# Nanobody binding to a halobacterial tail assembly chaperone

The target was a tail assembly chaperone from Halobacteria.

Target sequence: MSDDTDMTDDVDEQQTATWADVKEQENKKRQATKSFVLEYPNGLEAVFEYEMVENLGEIARRHTSERPTRTGQEPQRDMTEDDEWAFAADLFREAIVGAPDGFKPTEKEIREGLTKPVVDEMIEAISNFSTMDEETFIKFR

Starting nanobody, numbered sequentially along the chain: EVQLVESGGGLVQAGGSLRLSCVASGIDVRLYYAAWYRQPPGNERDWVATIFYSIPFYADSVKGRFTVSRDNAKNTLYLQMNSLEPEDTATYYCWDRERDIWGQGTLVTVSS

Structure prediction before any mutation:
């Protein structure tokens, strides 16, 4: 008579993730996409589809530099307006997975094809999506 | 016309925490590139932290202790300051890079 397993005990374990469960949930985050939609006055729509960017800070840092400061002051990291365009190109290359036909995530195409306010809103959207989202709650106990 | 107003400063013991706020006035104000600076008594303003969209940068002296963030719905920039040290005593200012405007400052005093 071998009764070392009780099938009714499984409910409690479903509330605590296994490592496989964690990997599955984290993979869903990597695969998740969002859309940024531009609607023009004539009803034409441009749709950009993007994913989270795990190396967002690294991308941004590549386009910053330390500015000279007076003796005794903290070095400041800054990004010029030209650096912002190069940053946008790198960010869009990493993040965008769907775009209007003919779009290329290069500095030239972005500067010539989109107004700065649109580029700013796209960067903000991708940046927000790449930080900890509201659907995944981090609690510190 | 855009104005910045800091708040949240005060007196706190070493090791304590404070959260500073910087509220931007106006409709459709976006603080895509904004920063916190601090001016210790008798010294020049010194850079503390920058937020570039949702990406933060920190001075080495505050890294790991301070967190900058932004709430676009409220047009508010935050500075969460933890593990405060007497050397953090200063008037803290927020700065909007795009408009080159500063707030009036909020005083933080950290007693040992």
């Amino acid at each position: 008579m071998s009764d070392d397993t009780d099938m009714t005990d499984d409910v409690d374990e479903q509330q605590t993730a296994t490592w496989a469960d964690v990997k599955e949930q984290e993979n869903k985050k990597r695969q998740a996409t969002k859309s940024f939609v531009l609607e023009y006055p004539n009803g034409l729509e441009a749709v950009f589809e993007y994913e989270m960017v795990e190396n967002l800070g690294e991308i941004a840092r590549r386009h910053t530099s330390e500015r000279p400061t007076r003796t005794g002051q903290e070095p400041q990291r800054d990004m010029t307006e030209d650096d912002e365009w190069a940053f946008a190109a790198d960010l869009f290359r990493e993040a965008i997975v769907g775009a209007p036909d003919g779009f290329k995530p290069t500095e030239k195409e972005i500067r010539e094809g989109l107004t700065k306010p649109v580029v700013d809103e796209m960067i903000e959207a991708i940046s927000n999506f790449s930080t900890m989202d509201e659907e995944t709650f981090i609690k510190f106990r | 016309e855009v104005q910045l107003v800091e708040s949240g400063g005060g007196l706190v013991q070493a090791g304590g925490s404070l959260r500073l706020s910087c509220v931007a006035s106006g409709i459709d104000v976006r603080l895509y590139y904004a920063a916190w600076y601090r001016q210790p008594p008798g010294n020049e303003r010194d850079w503390v932290a920058t937020i570039f969209y949702s990406i933060p940068f920190y001075a080495d002296s505050v890294k790991g202790r301070f967190t900058v963030s932004r709430d676009n719905a409220k047009n508010t920039l935050y500075l969460q300051m933890n593990s405060l040290e007497p050397e953090d005593t200063a008037t803290y200012y927020c700065w909007d890079r795009e408009r080159d405007i500063w707030g009036q400052g909020t005083l933080v005093t950290v007693s040992s």

All structures and outcomes here were predicted computationally, and none was checked by experiment.

## CDR1, CDR2 and the target surface near S127

Design 1 changed the binder's R to N at position 30 and S to K at position 54. In CDR1, R30 had formed a salt bridge with target E121. In CDR2, S54 had rested against target S127 and hydrogen-bonded to N128. Engineered into the starting nanobody, the pair tightened predicted binding, and this design became the template for further substitutions. N30 made no lasting contact, K54 lay along target S127 and N128, and binder Y33 gained contact with target E84. The new packing may have outweighed the lost salt bridge.

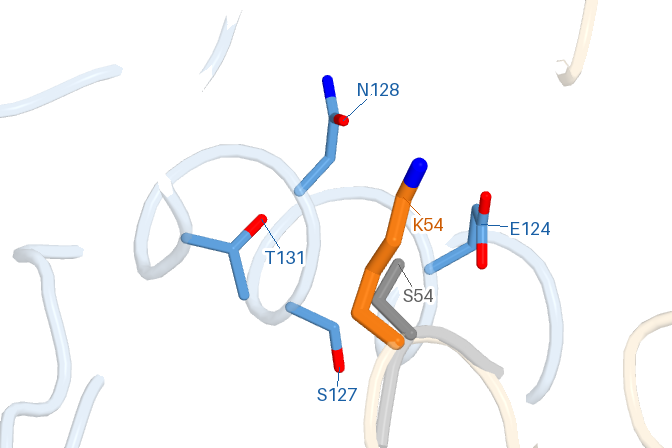
S to K at position 54, with the old side chain gray, the new one orange, and target E124, S127, N128 and T131 blue. These views use one predicted model apiece and draw its polar contacts as dashes; the text goes by what most predictions agree on, which may be fewer bonds.

Design 2 changed K to S at position 54 and F to Y at position 57, where the CDR2 phenylalanine had touched target T64. The substitutions greatly reduced predicted affinity. S54 recovered its original contacts, but Y57 only grazed target A60 and R61, and binder F52 and I55 lost contact with target E84 and A60, respectively. The added hydroxyl may have unseated the loop, although it was not tested alone.

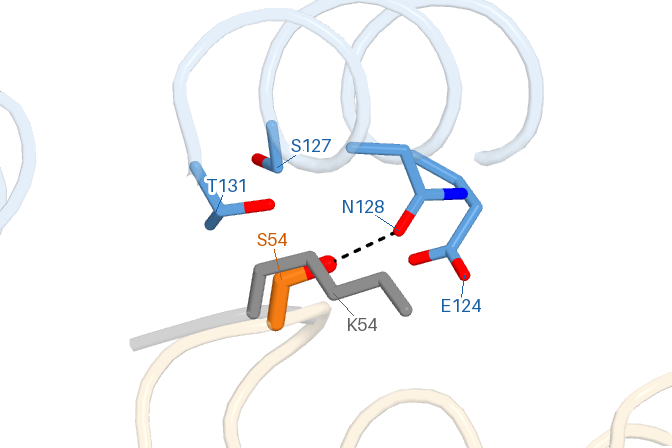
K to S at position 54, near target E124, S127, N128 and T131.

## The acidic patch at target D78 and E84

Design 3 changed Y to F at position 32, K to R at position 54 and R to D at position 97. Y32 had contacted target D120 and E124 and hydrogen-bonded to E121. R97, in CDR3, had formed salt bridges with target D78 and E84 and bonded to the M79 backbone. Modelled target engagement was reduced relative to the template. R54 gained a salt bridge to target E124, but F32 lost the hydrogen bond. D97 paired with target R67 while sitting close to D78, so repulsion probably added to the cost.

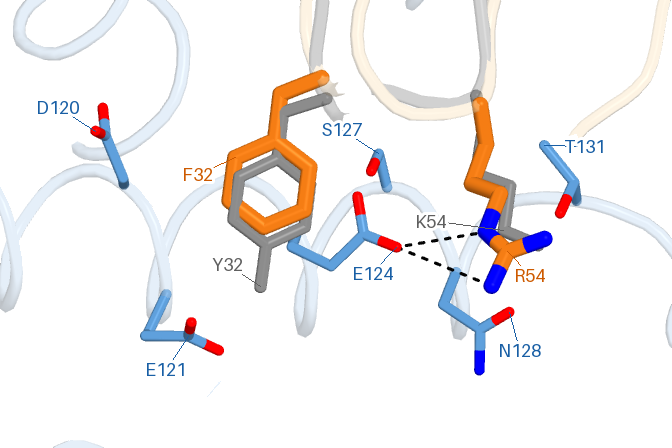
K to R at position 54 and Y to F at position 32, near target D120, E121, E124 and S127.

Design 4 changed F to N at position 52, K to R at position 54 and R to E at position 97. F52, in CDR2, had nestled against target M79, E84 and F87. The prediction pointed to a large loss in affinity. The binder could not be placed reliably, so no contacts explained the result. Removing a ring while bringing negative charge toward an acidic patch was a plausible cause.

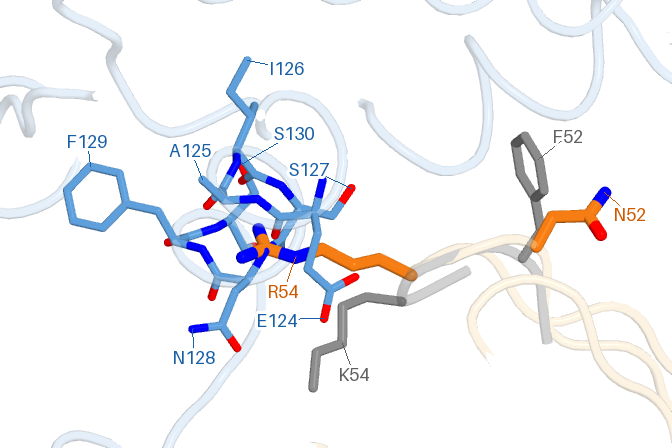
K to R at position 54 and F to N at position 52, overlaid on the template's pose near target E124, S127 and N128.

Design 5 changed Y to N at position 33, T to I at position 50 and Y to L at position 53. Y33 had hydrogen-bonded to target D78 and the M79 backbone and touched E84, while T50 had brushed target Q76. Y53 had bonded to target D120 and lain against I123 and E124. Built into the template, the substitutions sharply loosened predicted binding. No dependable binding mode emerged, perhaps because the smaller residues could not match the reach of the two tyrosines.

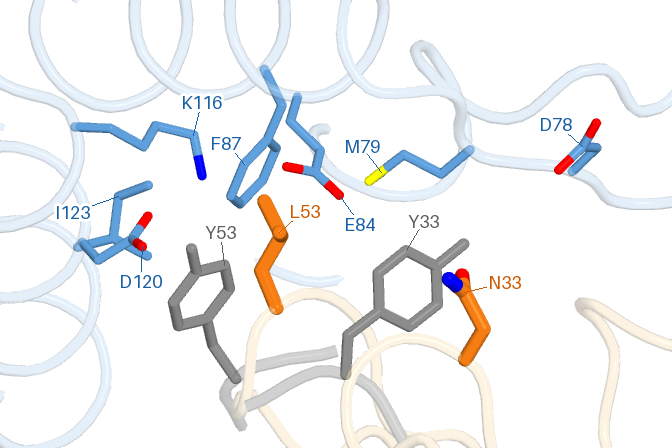
Y to L at position 53 and Y to N at position 33, near target D78, M79, E84, D120 and I123.

Design 6 changed N to R at position 30, F to Q at position 52 and R to Q at position 97. N30 had lacked a stable partner, whereas F52 and R97 had both contacted target M79 and E84. The substitutions enhanced predicted affinity, and this design became the template. R30 restored the salt bridge to target E121, and Q52 hydrogen-bonded to target E84 and the M79 backbone. Q97 only skimmed target R67 and Q76, but binder T50 now bonded to target D78. Q52 and T50 seemed to take over the polar partners of R97, which may have made its salt bridges dispensable.

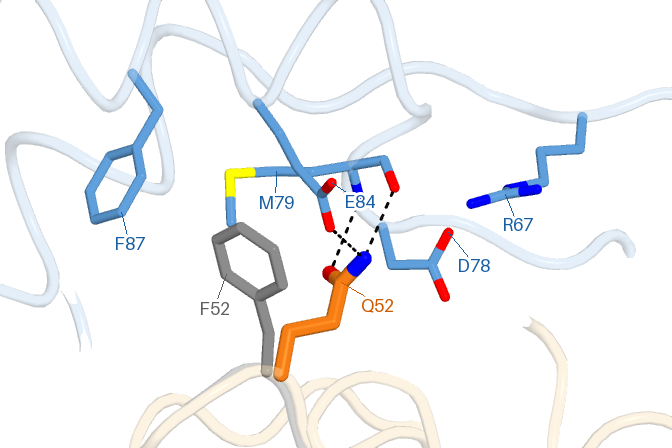
F to Q at position 52, near target R67, D78, M79, E84 and F87.

## The CDR2 aromatics

Design 7 changed R to P at position 30, Y to F at position 53 and F to L at position 57. In the new template, R30 had paired with target E121, and Y53 had met target F87 and I123 while bonding to D120. F57 had covered target T64, D78 and M79. Computed engagement fell far below that of the template. The binder's placement was uncertain, but losing a charge, a hydroxyl and a ring together probably removed too much support.

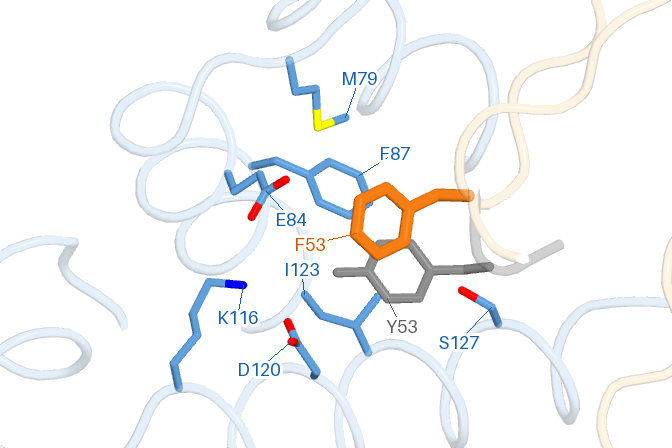
Y to F at position 53, near target E84, F87, D120 and I123.

Design 8 changed Y to G at position 53, K to S at position 54 and F to H at position 57. Besides the two rings, this replaced a lysine that had touched target S127 and T131. The expected result was a large loss in affinity. No well-defined complex was obtained. Glycine presumably left the space between target F87 and I123 empty and made the loop more flexible.

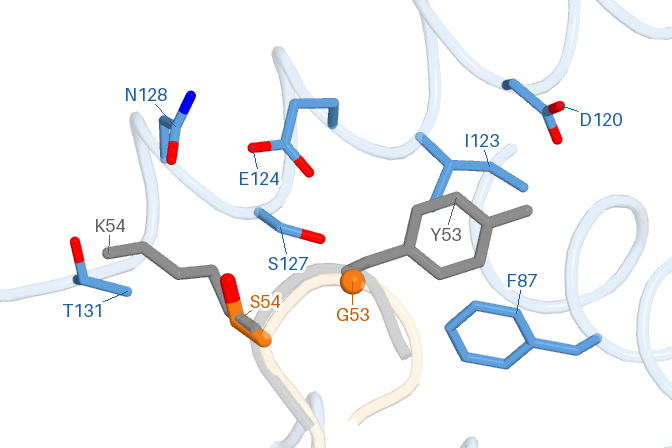
Y to G at position 53 and K to S at position 54, overlaid on the template's pose near target F87, D120, I123 and S127.

Design 9 changed F to H at position 57 and Q to N at position 97. F57 had lain on target T64, D78 and M79, while Q97 had made only glancing contacts. Introduced into the template, the pair greatly weakened modelled binding and left the binder's position unresolved. Since Q97 had touched so little, the likelier cause was a smaller, more polar ring at position 57, though an effect on CDR3 remained possible.

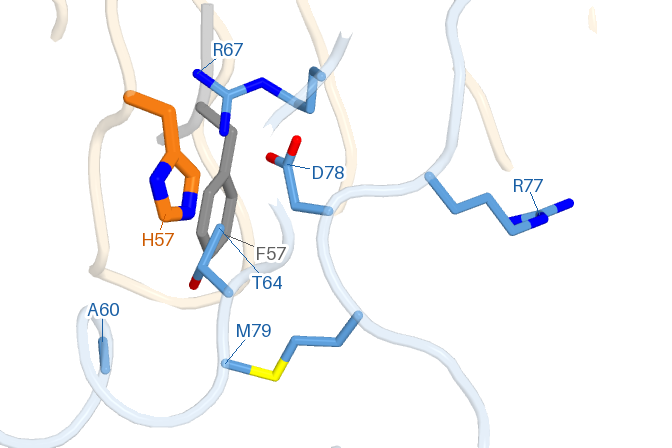
F to H at position 57, near target A60, T64, D78 and M79.

Design 10 changed Y to S at position 32, Y to D at position 53 and K to T at position 54. Both tyrosines had contacted target D120, and K54 had reached target S127 and T131. The substitutions sharply reduced predicted affinity. There was no trustworthy arrangement to inspect, but the design had lost two rings, and D53 may have repelled target D120.

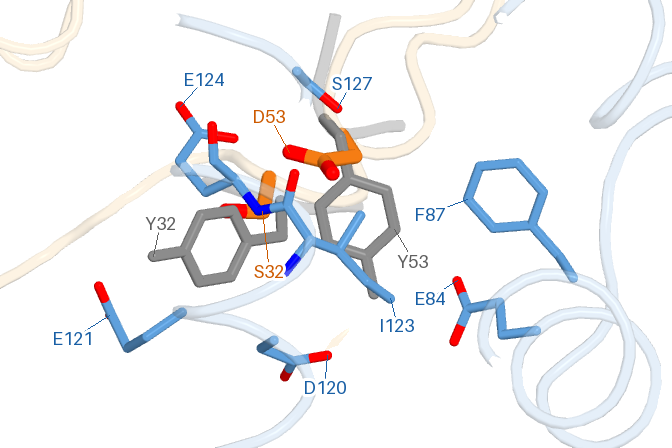
Y to D at position 53 and Y to S at position 32, overlaid on the template's pose near target F87, D120, E121 and E124.

Design 11 changed Y to E at position 33, Y to E at position 53 and I to W at position 55. Y33 had bonded to target K116 and, like Y53, to target D120. I55 had fitted against target L56, A60 and F87. Predicted engagement was much poorer than the template's, with no reliable docking. The glutamates probably suited the acidic surface badly, and tryptophan may have been too bulky for the hydrophobic patch.

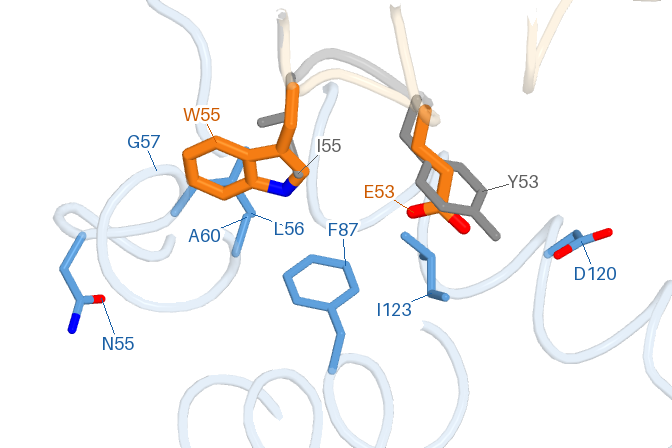
Y to E at position 53 and I to W at position 55, overlaid on the template's pose near target L56, A60, F87 and D120.

## The target surface from E84 to E121

Design 12 changed R to N at position 30, Q to F at position 52 and Q to S at position 97. R30 had paired with target E121, Q52 had bonded to target M79 and E84, and Q97 had grazed target R67 and Q76. The prediction indicated a loss in affinity. F52 regained its earlier packing, but N30 and S97 found no stable partners, and binder T50 lost target D78. This suggested that the ring did not compensate for the missing polar contacts.

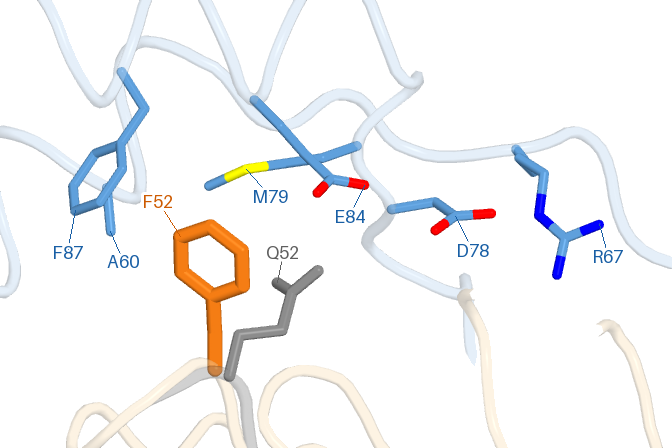
Q to F at position 52, near target D78, M79, E84 and F87.

Design 13 changed Y to R at position 32, Q to E at position 52 and K to A at position 54. Y32 had contacted target D120, E121 and E124, Q52 target M79 and E84, and K54 target S127 and T131. Engineered into the template, the substitutions greatly loosened predicted binding, and no clear binding mode remained. E52 was a plausible cause, since a charged glutamate lacks glutamine's hydrogen-bond donor and would face target E84.

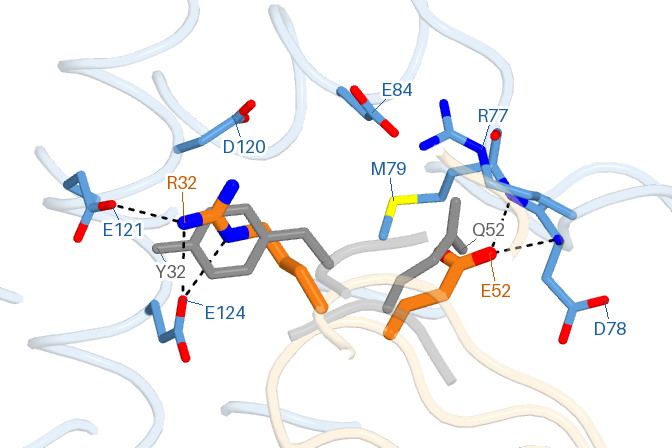
Q to E at position 52 and Y to R at position 32, near target M79, E84, D120 and E121.

Design 14 changed Y to K at position 33, Q to V at position 52 and Y to S at position 53. Between them, the old residues had hydrogen-bonded to target M79, E84, K116 and D120. The substitutions strongly reduced computed affinity. None of the new residues held a contact, binder Y32 lost its bond to target E121, and binder K54 left target S127. Stripping these central contacts probably dislodged the binder.

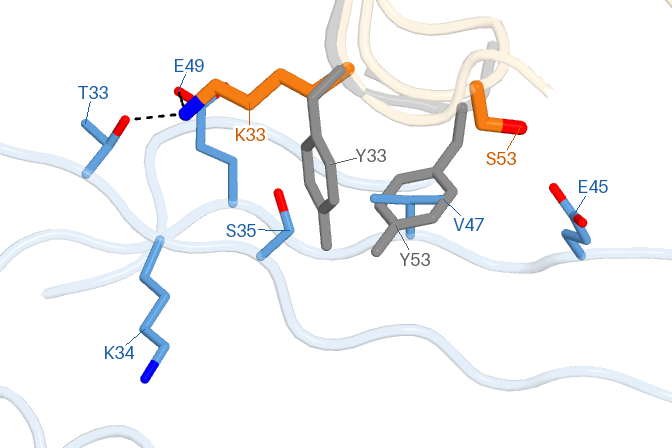
Y to S at position 53 and Y to K at position 33, with the template overlaid on the new pose near target T33, K34, E45 and V47.

Design 15 changed Y to K at position 53 and F to R at position 57. Y53 had rested on target F87, D120 and I123, and F57 on target T64, D78 and M79. Modelled engagement was far below the template's, and the complex was poorly defined. Even beside acidic residues, positive charge apparently could not replace aromatic packing at these positions.

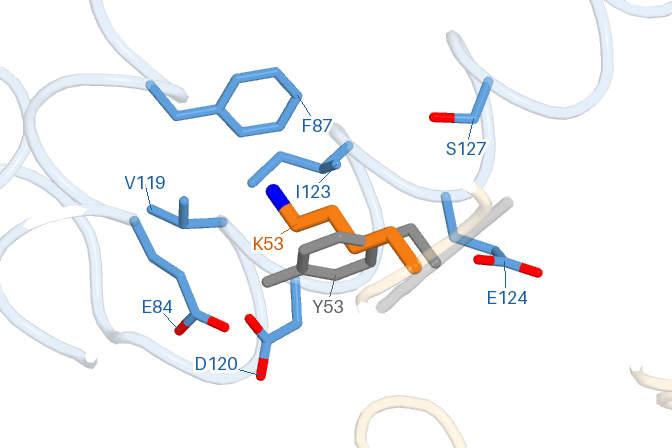
Y to K at position 53, overlaid on the template's pose near target E84, F87, D120 and I123.

Design 16 changed Y to R at position 32, Y to P at position 33 and A to M at position 34. Y32 had contacted target D120, E121 and E124, Y33 had contacted target E84, K116 and D120, and A34 had lacked a stable partner. The prediction pointed to a gain in affinity, and all three substitutions were kept. R32 formed salt bridges with target E84 and D120, despite the nearby positive charge of target K116. P33 brushed target E84, and M34 made no lasting contact. Binder L31 gained packing against target E121 and E124, as did binder Y53 against target M79. The smaller proline may have made room for R32, but no design isolated that effect.

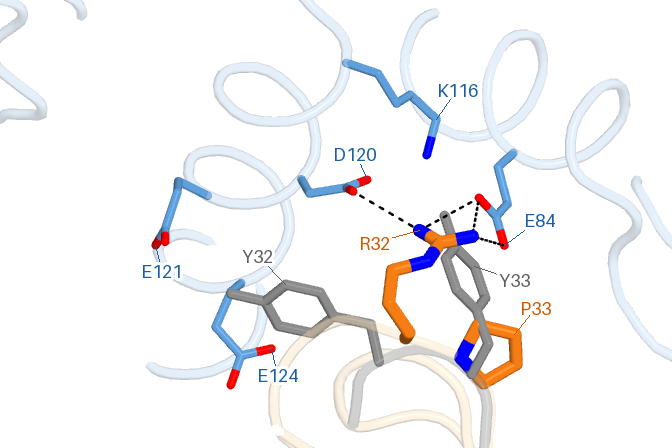
Y to R at position 32 and Y to P at position 33, near target E84, K116, D120, E121 and E124.

## The whole interface

Design 16 was the best overall, with predicted binding far better than that of the starting nanobody. It carried K54 from design 1, Q52 and Q97 from design 6, and its own R32, P33 and M34. Position 30 had returned to arginine.

Final sequence: EVQLVESGGGLVQAGGSLRLSCVASGIDVRLRPMAWYRQPPGNERDWVATIQYKIPFYADSVKGRFTVSRDNAKNTLYLQMNSLEPEDTATYYCWDQERDIWGQGTLVTVSS

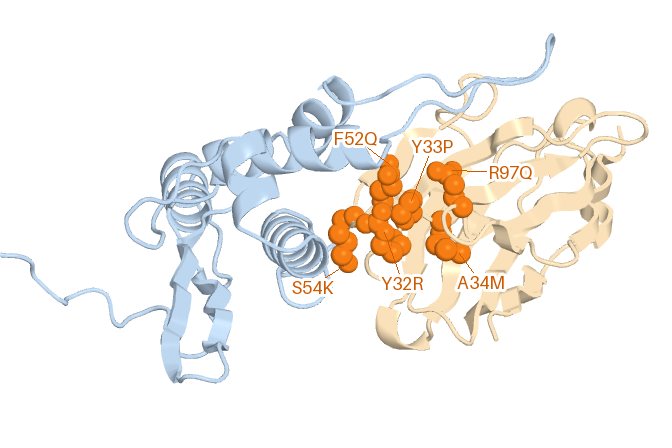
The final complex, with the target pale blue, the binder pale orange and side chains that differ from the start as orange spheres.

The predictions favored a hydrophobic core in CDR2. Binder Y53 packed against target M79, F87 and I123 while hydrogen-bonding to E84 and D120. Binder I55 met target L56, A60 and F87, and binder F57 covered target A60, T64, D78 and M79. Every design that replaced one of these three fared far worse, although each also carried other substitutions.

Around that core, the predictions favored positive charges and hydrogen-bond donors facing the target's acids: R30 for target E121, R32 alongside P33 for target E84 and D120, T50 for target D78, and a neutral Q52 for target E84 and the M79 backbone. K54 and Q97 accompanied the gains, but their individual contributions remained unclear. Framework residues Y37, D46, W47 and D60 held the target loop from Q73 to R77, and binder R70 paired with target E124, though none was varied.

The predictions disfavored designs with acidic residues at binder positions 33, 52, 53 or 97, and those that traded Y53 or F57 for small, aliphatic, charged or even closely related aromatic side chains.